Side-chain changes at an antibody–cupin interface

The target is a cupin type-2 domain-containing protein: MEKVNADELEYRNTVSGPKYLFRGPRIDWGLIRFLPGETLGAHKHNQVEETFYFTSGTGLFVADGLEYDIAPGDAFRLEPGEVHDVVNNGDEPLDAVFIKHVYRPDDKVSVEP
The starting binder is an antibody Fv, with heavy chain (H:) and light chain (L:): VH: EVQLVESGGGLVQPGGSLRLSCAASGFTFKYLWMHWVRQAPGKGLEWVASIFPITDRTYYADSVKGRFTISADTSKNTAYLQMNSLRAEDTAVYYCARGSDAVGFLGGMAYWGQGTLVTVSS VL: DIQMTQSPSSLSASVGDRVTITCRASQSINVVVAWYQQKPGKAPKLLIYSNDMLQSGVPSRFSGSRSGTDFTLTISSLQPEDFATYYCQQIYYGEEIIRTFGQGTKVEIK

Computed backbone of the complex, before any changes:
């Protein structure tokens, strides 16, 4: 059994970006924060299913060129090959849980928006 | 291929106005930060302004507030810098730049144009 | 006020030397730093973003680090193409977003 506490971990950019709670061997997941004006960057996964569950804030979820409003409680599931992005166009931090099934660290492909 | 091309520079008298354009190609910049950075001859880099096009949020250096306006036209994939009340100290090469697509406003300026010269002189 | 102090203003070095350039931010909170290289007559090139993240296509001899308000660019083994001017940029994201360049460091051949 392995225990972590999210408050004892740092976001990649100290105050924003991903914060992995567990990385593999089967599932890769954590918290992610977008400050106002931050984006995830358009990308896809070749073989990985990715889910986002938004816990606070507002923003835009962009999937295959379509924009979807984000509110707390919204969840989005991406099949492999679906191009997506997250944009914080609001005034407050946008927070989510992200889950990648299966762990494949080289599976992410950036896509020009 | 990502390209940024500045235009609109030239010679102008103090108190005059110019409008710079930054034509973007190879990407859609709606979700990407756009910036103007200037460099006076023989001097260092100075940030001028930034815009997040989807929200039209703008930020300016203190040295240009009230005189310069950054804007974006997402339908033309073009950013603009309207420069009013120009002074001799505004003489510089003006670069437009695009932020990284992965980090937003906390990212660095990953793509740069070649610059356009603005000379403010009597 | 939001300021970024870069040192040294210039240095002379030989190929193979370890080179360190430092910037000090005026704030310890809500700050990240990017580093740029500029050659004469050229636009700047991004080297490092978010303090220590290497930009795609940049050689691994470049690295960034942070200790408190001190930010450091290191070139582990200087190459002939690395003679250039280097700038840090503070990105402050408090009440306003302010982007402040350091004064620059010219790295010259000894």
């Amino acid at each position: 059994m392995e225990k972590v506490n999210a408050d004892e971990l740092e976001y990649r950019n100290t105050v924003s970006g991903p914060k992995y709670l567990f990385r593999g061997p089967r599932i890769d997941w954590g918290l992610i924060r977008f400050l106002p004006g931050e984006t995830l960057g358009a990308h896809k996964h070749n073989q990985v299913e990715e889910t986002f569950y938004f816990t606070s804030g507002t923003g835009l979820f962009v999937a295959d060129g379509l924009e979807y409003d984000i509110a707390p409680g919204d969840a989005f599931r991406l099949e492999p090959g679906e191009v997506h992005d997250v944009v914080n166009n609001g005034d407050e931090p946008l927070d989510a849980v992200f889950i990648k099934h299966v762990y494949r660290p080289d599976d992410k492909v950036s896509v020009e928006p | 291929e990502v390209q940024l091309v500045e235009s609109g520079g030239g010679l102008v008298q103090p108190g005059g106005s110019l409008r710079l354009s930054c034509a973007a190609s190879g990407f859609t910049f709606k979700y990407l930060w756009m910036h103007w950075v200037r460099q006076a001859p023989g001097k260092g880099l100075e940030w001028v302004a930034s815009i997040f096009p989807i929200t039209d949020r703008t930020y300016y250096a203190d040295s240009v507030k009230g005189r310069f306006t950054i804007s974006a036209d997402t339908s033309k994939n073009t950013a603009y810098l309207q420069m009013n009340s120009l002074r001799a100290e505004d003489t510089a090469v003006y670069y437009c730049a695009r932020g990284s697509d992965a980090v937003g406003f906390l990212g660095g300026m990953a793509y740069w144009g070649q610059g356009t010269l603005v000379t403010v002189s009597s | 006020d939001i300021q970024m102090t870069q040192s040294p203003s210039s240095l002379s070095a030989s190929v193979g030397d370890r080179v360190t350039i430092t910037c000090r931010a005026s704030q310890s909170i809500n700050v990240v730093v990017a580093w740029y290289q500029q050659k004469p007559g050229k636009a700047p090139k991004l080297l490092i973003y978010s303090n220590d993240m290497l930009q795609s296509g940049v050689p691994s001899r470049f690295s960034g680090s942070r200790s408190g308000t001190d930010f450091t660019l290191t070139i582990s083994s200087l190459q002939p193409e690395d003679f250039a001017t280097y700038y840090c940029q503070q990105i402050y994201y408090g009440e306003e977003i302010i982007r402040t360049f350091g004064q620059g460091t010219k790295v010259e051949i000894k």

Residues without a prefix belong to the target, and numbers run sequentially along each chain. Structures and binding effects alike are computed here, so experiments might show something different.

The antibody faces a patch of loops and strand edges. Three acidic residues stand out: E67 on a strand, and D91 and E112 in loops. Between them lies a less polar stretch with L35, G37, V62 and V87. At the start, H:K30 pairs with E67, H:R57 with D91 and H:R98 with E112, while H:Y31, H:W33, H:F52 and H:F105 cover the middle. The light chain adds L:S50 and L:Y93 at the edge. Each variant below is compared with the baseline, the best design so far.

The first variant carries H:T28→S and H:Y31→T in CDR-H1, H:F52→L in CDR-H2 and L:S50→G in CDR-L2. T28 grazes P113; Y31 packs against V62, E67 and V87 and hydrogen-bonds to E67; F52 covers G37 and V87; L:S50 hydrogen-bonds to N13. The combination is predicted to be strongly deleterious, and the baseline stays. The model finds no confident placement, so no new contacts can be read. A likely reason is that T31 and L52, both smaller and non-aromatic, cover less of the nonpolar surface.

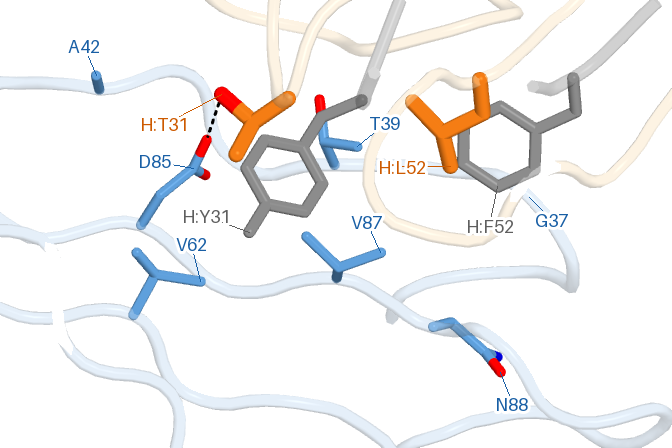
H:Y31→T and H:F52→L near G37, V62 and V87, with the old side chains gray, the new ones orange and the target's residues blue. The close-ups each come from a single predicted structure, whose polar contacts are dashed; a bond that most other predictions lack is treated as absent in the text.

The next variant combines H:Y31→G, H:R57→F in CDR-H2, and H:R98→K and H:V103→T in CDR-H3. R57 forms a salt bridge with D91 and a hydrogen bond to the backbone of G90; R98 pairs with E112; V103 brushes R12, N13, E38 and T39. This set, too, is predicted to be strongly deleterious, again without a trustworthy pose, and is not kept. F57 has no charge to offer D91, which probably contributes, though the four mutations cannot be separated.

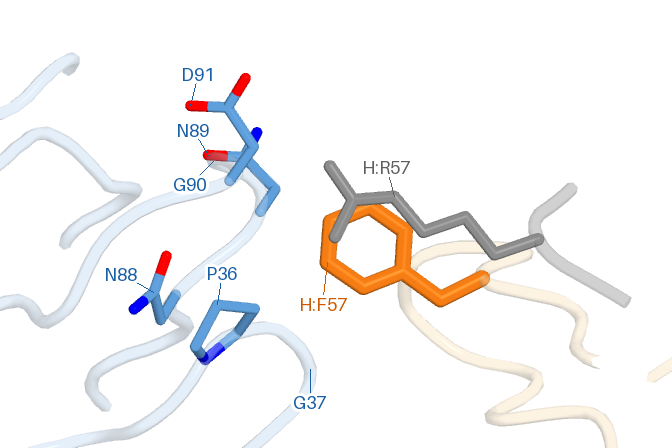
H:R57→F beside G90 and D91.

Two small changes in CDR-H3 follow: H:A102→G and H:V103→S. A102 lightly touches T39, L40 and G41, next to V103's light contacts. Together they are predicted to be beneficial, and the variant becomes the baseline. G102 keeps the same light contacts, S103 now reaches only E38 and T39, and L:M53 newly packs against R12. The neighboring H:D101 loses a backbone-to-backbone hydrogen bond with G41. These contacts do not clearly explain the gain.

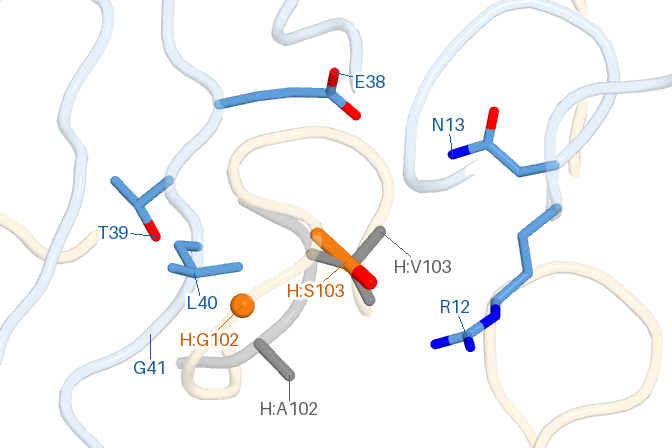
H:A102→G and H:V103→S near E38, T39, L40 and G41.

Now H:I54→V and H:T55→N in CDR-H2 join H:D101→P and H:L106→P in CDR-H3. I54 skims L60, E67, V87 and N89; T55 packs against N89; D101 sits close to E112, which shares its negative charge; L106 packs against E38. The prediction is beneficial, and all four mutations enter the baseline. N55 adds a hydrogen bond to the backbone of N89, P101 packs against E112, and P106 stays on E38. H:T28 gains a backbone-to-backbone hydrogen bond with P113, while H:F105 gives up packing on L35, P36 and G37. Removing the like charge beside E112 plausibly helps, but no single mutation can take the credit.

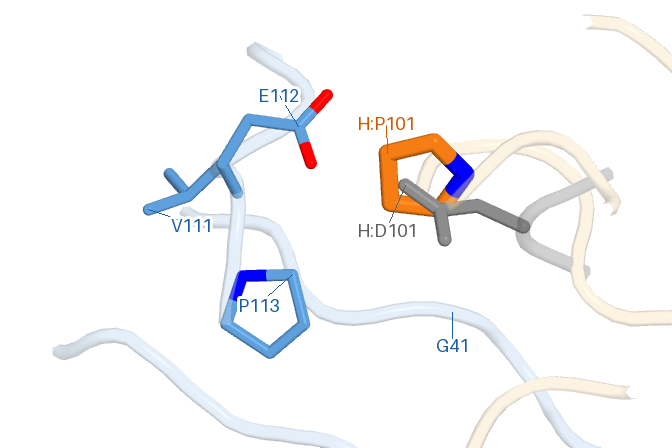
H:D101→P beside E112 and P113.

The following variant has H:F52→R and H:S103→G. F52 now packs against G37, T39 and V87, and S103 only skims L40. The pair is predicted to be strongly deleterious, no confident pose emerges, and the baseline is unchanged. A charged R52 is probably a poor substitute for an aromatic ring beside V87.

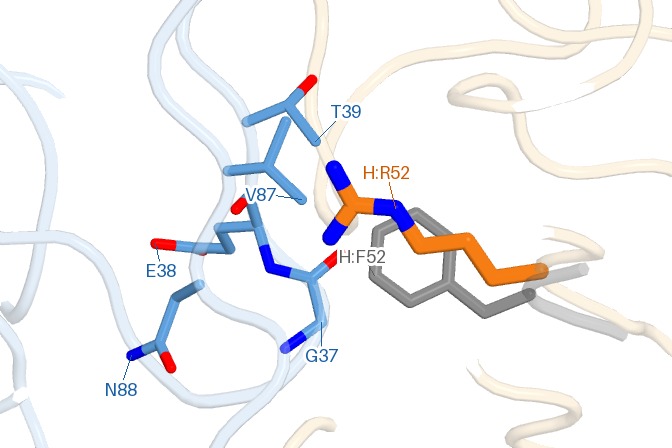
H:F52→R near G37, T39 and V87, with the variant laid onto the baseline's pose.

Next come H:Y31→G, H:R57→H, H:G104→L in CDR-H3 and L:I97→N in CDR-L3. Y31 and R57 hold the contacts described earlier, G104 shares a backbone-to-backbone hydrogen bond with L40, and L:I97 grazes P36. Predicted binding drops sharply: the set is strongly deleterious and is set aside, with no reliable pose to inspect. G31 has no side chain with which to replace Y31's contacts, a probable part of the loss.

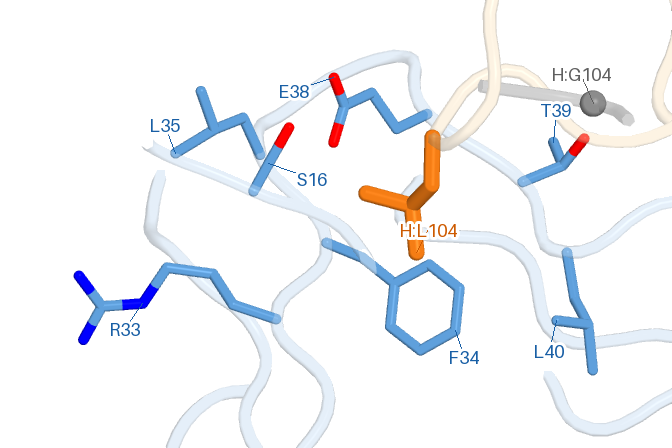
H:G104→L near L35, E38, T39 and L40, with the variant laid onto the baseline's pose.

H:M34→Y in CDR-H1 and L:Y92→N in CDR-L3 are tried together. Neither original residue has a steady contact with the target. The variant is predicted to be neutral, so the baseline does not change. The new residues make no steady contact either; nearby, H:T28 gains contacts with P113, H:V54 packs on V87 and H:Y31 lets go of V87. Mutations this far from the target would be expected to matter little.

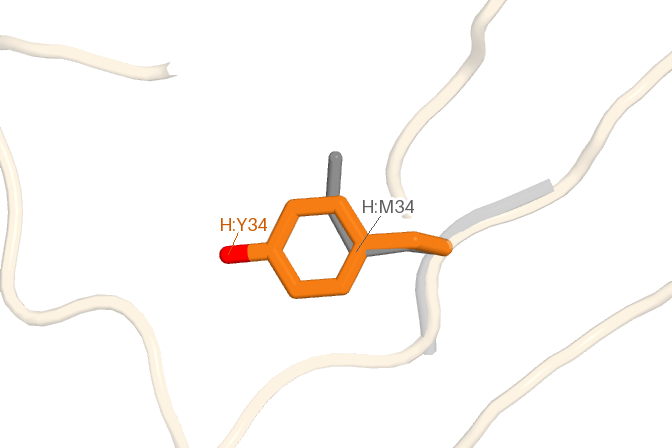
H:M34→Y, with no target residue close enough to be drawn.

Another variant brings H:Y31→H, H:W33→L in CDR-H1, H:P101→L and L:I97→L. W33 packs against G37 and hydrogen-bonds to its backbone; the other three hold the places already described. The model predicts a strongly deleterious effect, and the mutations are dropped. H31 keeps Y31's listed contacts, L101 still packs on E112 and L97 still grazes P36. L33, however, merely grazes G37, and H:L32 loses its packing on P113. Since leucine's side chain cannot hydrogen-bond, W33→L is a plausible source of much of the loss.

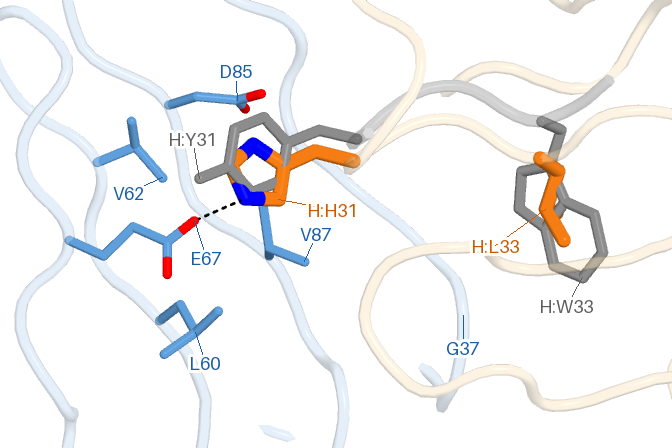
H:Y31→H and H:W33→L near G37, V62, E67 and V87.

H:N55→I is paired with L:M53→D in CDR-L2. N55 packs against N89 and hydrogen-bonds to its backbone, while L:M53 packs against R12. The pair is predicted to be deleterious, and the baseline holds. I55 still packs on N89 but cannot form the hydrogen bond, a likely cost. D53 gains a salt bridge with R12, which evidently does not make up the difference in the prediction.

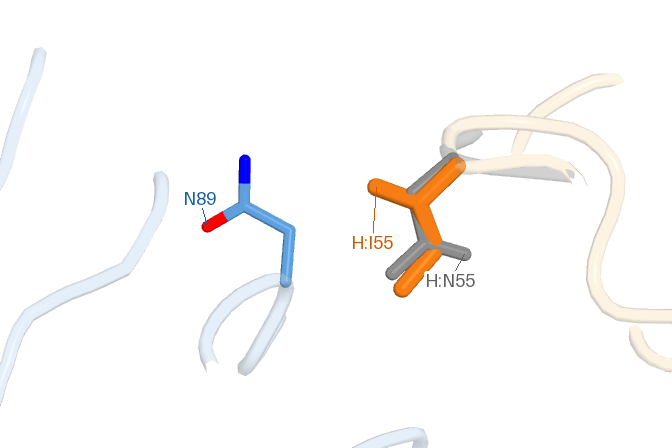
H:N55→I beside N89.

A broader set follows: H:K30→L, H:F52→V, H:N55→P and H:Y111→I in CDR-H3. K30 forms a salt bridge with E67, and Y111 hydrogen-bonds to E112; F52 and N55 pack as before. Its predicted effect is strongly deleterious, and none of it is retained. L30 and I111 make no steady contact, V52 keeps only G37, and P55 packs on G37 and N89 without the hydrogen bond. New contacts elsewhere, including a salt bridge from L:R66 to E10, do not offset this. Swapping polar or charged partners of E67 and E112 for greasy ones probably hurts.

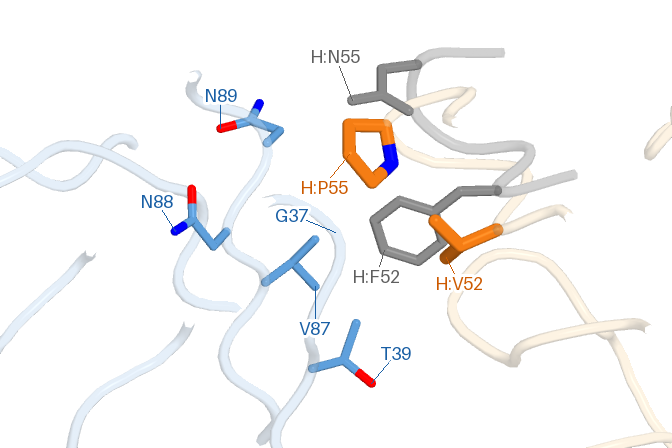
H:F52→V and H:N55→P near G37, T39, V87 and N89.

H:N55→I returns, this time with H:P106→I. P106 packs against E38. The outcome is predicted to be strongly deleterious, leaving the baseline in place. I55 again keeps its packing on N89 without the hydrogen bond, and I106 shifts from E38 to N13. The missing hydrogen bond may contribute, but the share of each mutation is unknown.

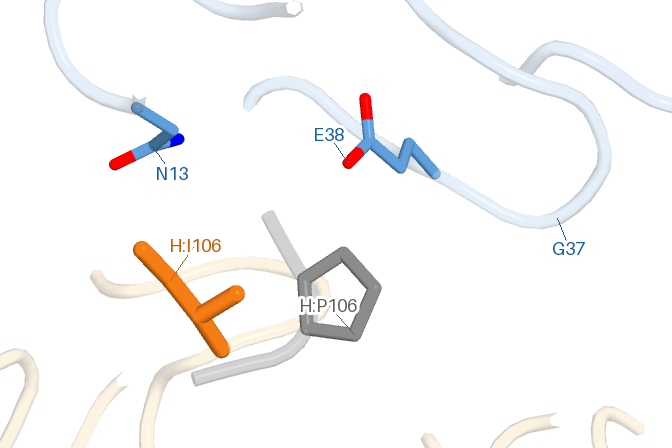
H:P106→I near N13, G37 and E38.

H:K30→N and H:F52→N are then combined, replacing the partner of E67 and the ring over G37, T39 and V87. Predicted to be strongly deleterious, the pair goes no further, and its pose is not confident. N30 carries no charge to pair with E67, which probably matters.

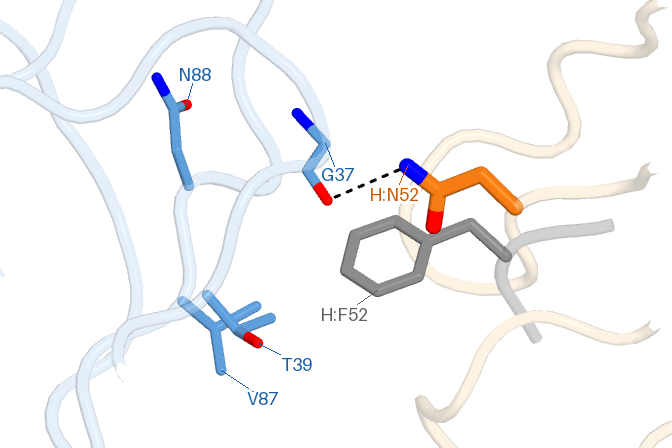
H:F52→N near G37, T39 and V87.

The next variant holds H:K30→R, H:G99→S in CDR-H3, and L:Y92→N and L:R99→L in CDR-L3. Only K30 touches the target steadily, through E67. The set is predicted to be beneficial and becomes the baseline. R30 keeps the salt bridge, consistent with a need for positive charge there. The other three new residues make no steady contact, while L:R66, in the framework, gains a hydrogen bond to T14. The contacts do not show which mutation brings the improvement.

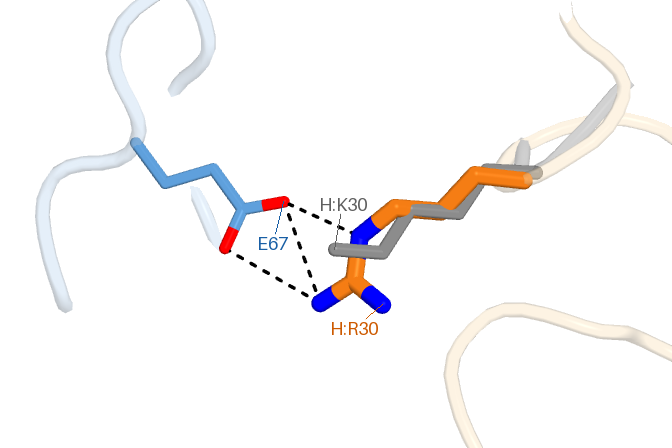
H:K30→R beside E67.

H:V54→A, H:F105→K in CDR-H3, L:N30→Y in CDR-L1 and L:S50→N come next. V54 skims L60, V87 and N89; F105 packs against E38; L:N30 grazes V15, and L:S50 grazes N13. Together they are predicted to be strongly deleterious, and the baseline remains. Yet K105 gains a salt bridge with E38 and a hydrogen bond to S16, and Y30 packs on V15. A54 loses touch with L60, and L:Y93 stops packing on E38. These contacts do not explain so large a drop.

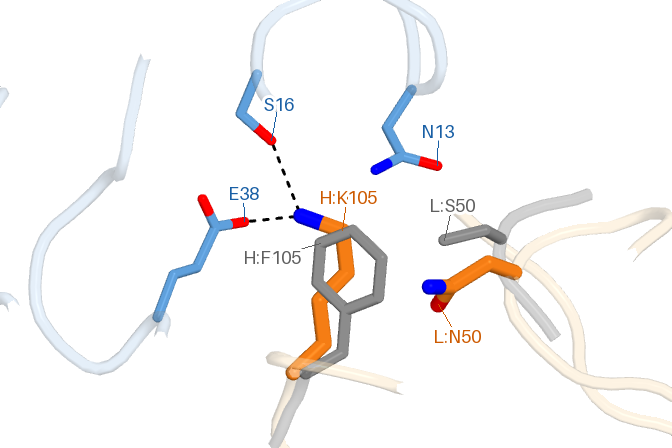
H:F105→K and L:S50→N near N13, S16 and E38.

A further variant has H:T28→Y, H:V54→I, H:R57→W and L:N30→Y. T28 grazes P113, and R57 still holds D91 and the backbone of G90. This combination is predicted to be deleterious and is not adopted. Y28 and I54 make only light contacts, and Y30 packs on V15. W57 packs broadly over P36, G37, N89 and G90 but gives up the salt bridge with D91, a probable reason for the loss.

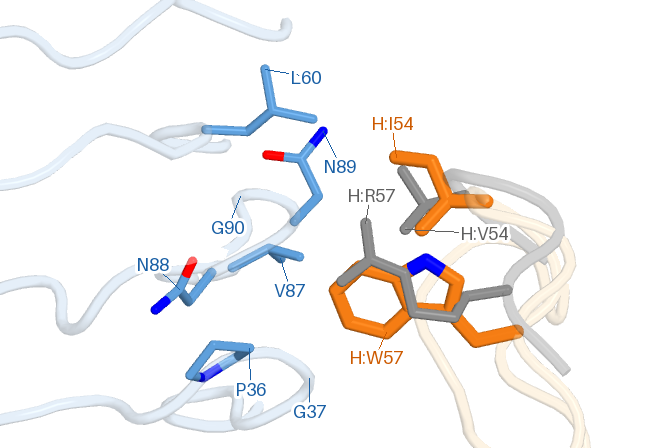
H:R57→W and H:V54→I near G37, N89 and G90.

The best design overall is the baseline that includes R30, and it is predicted to be far better than the start: VH: EVQLVESGGGLVQPGGSLRLSCAASGFTFRYLWMHWVRQAPGKGLEWVASIFPVNDRTYYADSVKGRFTISADTSKNTAYLQMNSLRAEDTAVYYCARSSPGSGFPGGMAYWGQGTLVTVSS VL: DIQMTQSPSSLSASVGDRVTITCRASQSINVVVAWYQQKPGKAPKLLIYSNDMLQSGVPSRFSGSRSGTDFTLTISSLQPEDFATYYCQQINYGEEIILTFGQGTKVEIK

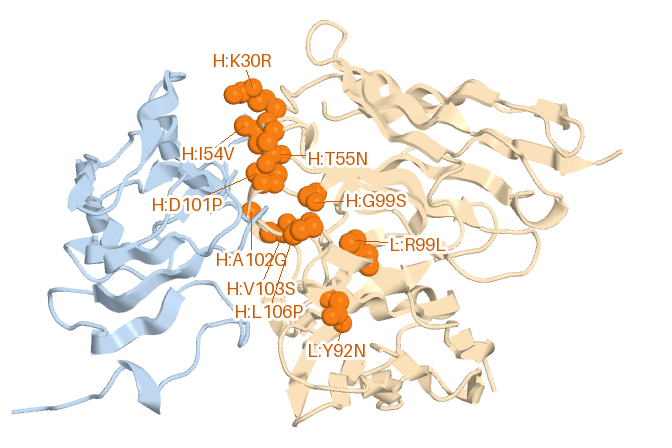
The whole final complex, with the target pale blue, the binder pale orange and the side chains that differ from the start shown as orange spheres.

What this target wants, as far as the predictions favor anything, is positive charge facing its acidic residues and aromatic cover between them. H:30 should be K or R for E67; N and L appear only in losing sets. H:57 is best left as R for D91, since F, H and W all come with losses. H:98 pairs with E112 as R; K is tried only once, among other changes. For the middle, the predictions favor Y at H:31, W at H:33 and F at H:52. Every replacement tried at these positions sits in a strongly deleterious variant, always with other mutations. At H:55, N suits the backbone of N89 better than I or P seems to. Near E112, P at H:101 looks preferable to the acidic D, and Y at H:111 supplies a hydrogen bond. In CDR-H3, G102, S103 and P106 all belong to improved sets, though their separate effects are unresolved. The changes to avoid are those that strip charge from H:30 or H:57, or the aromatic ring from H:52. New contacts alone are no guide: K105 and W57 both gain some, in variants predicted to be worse.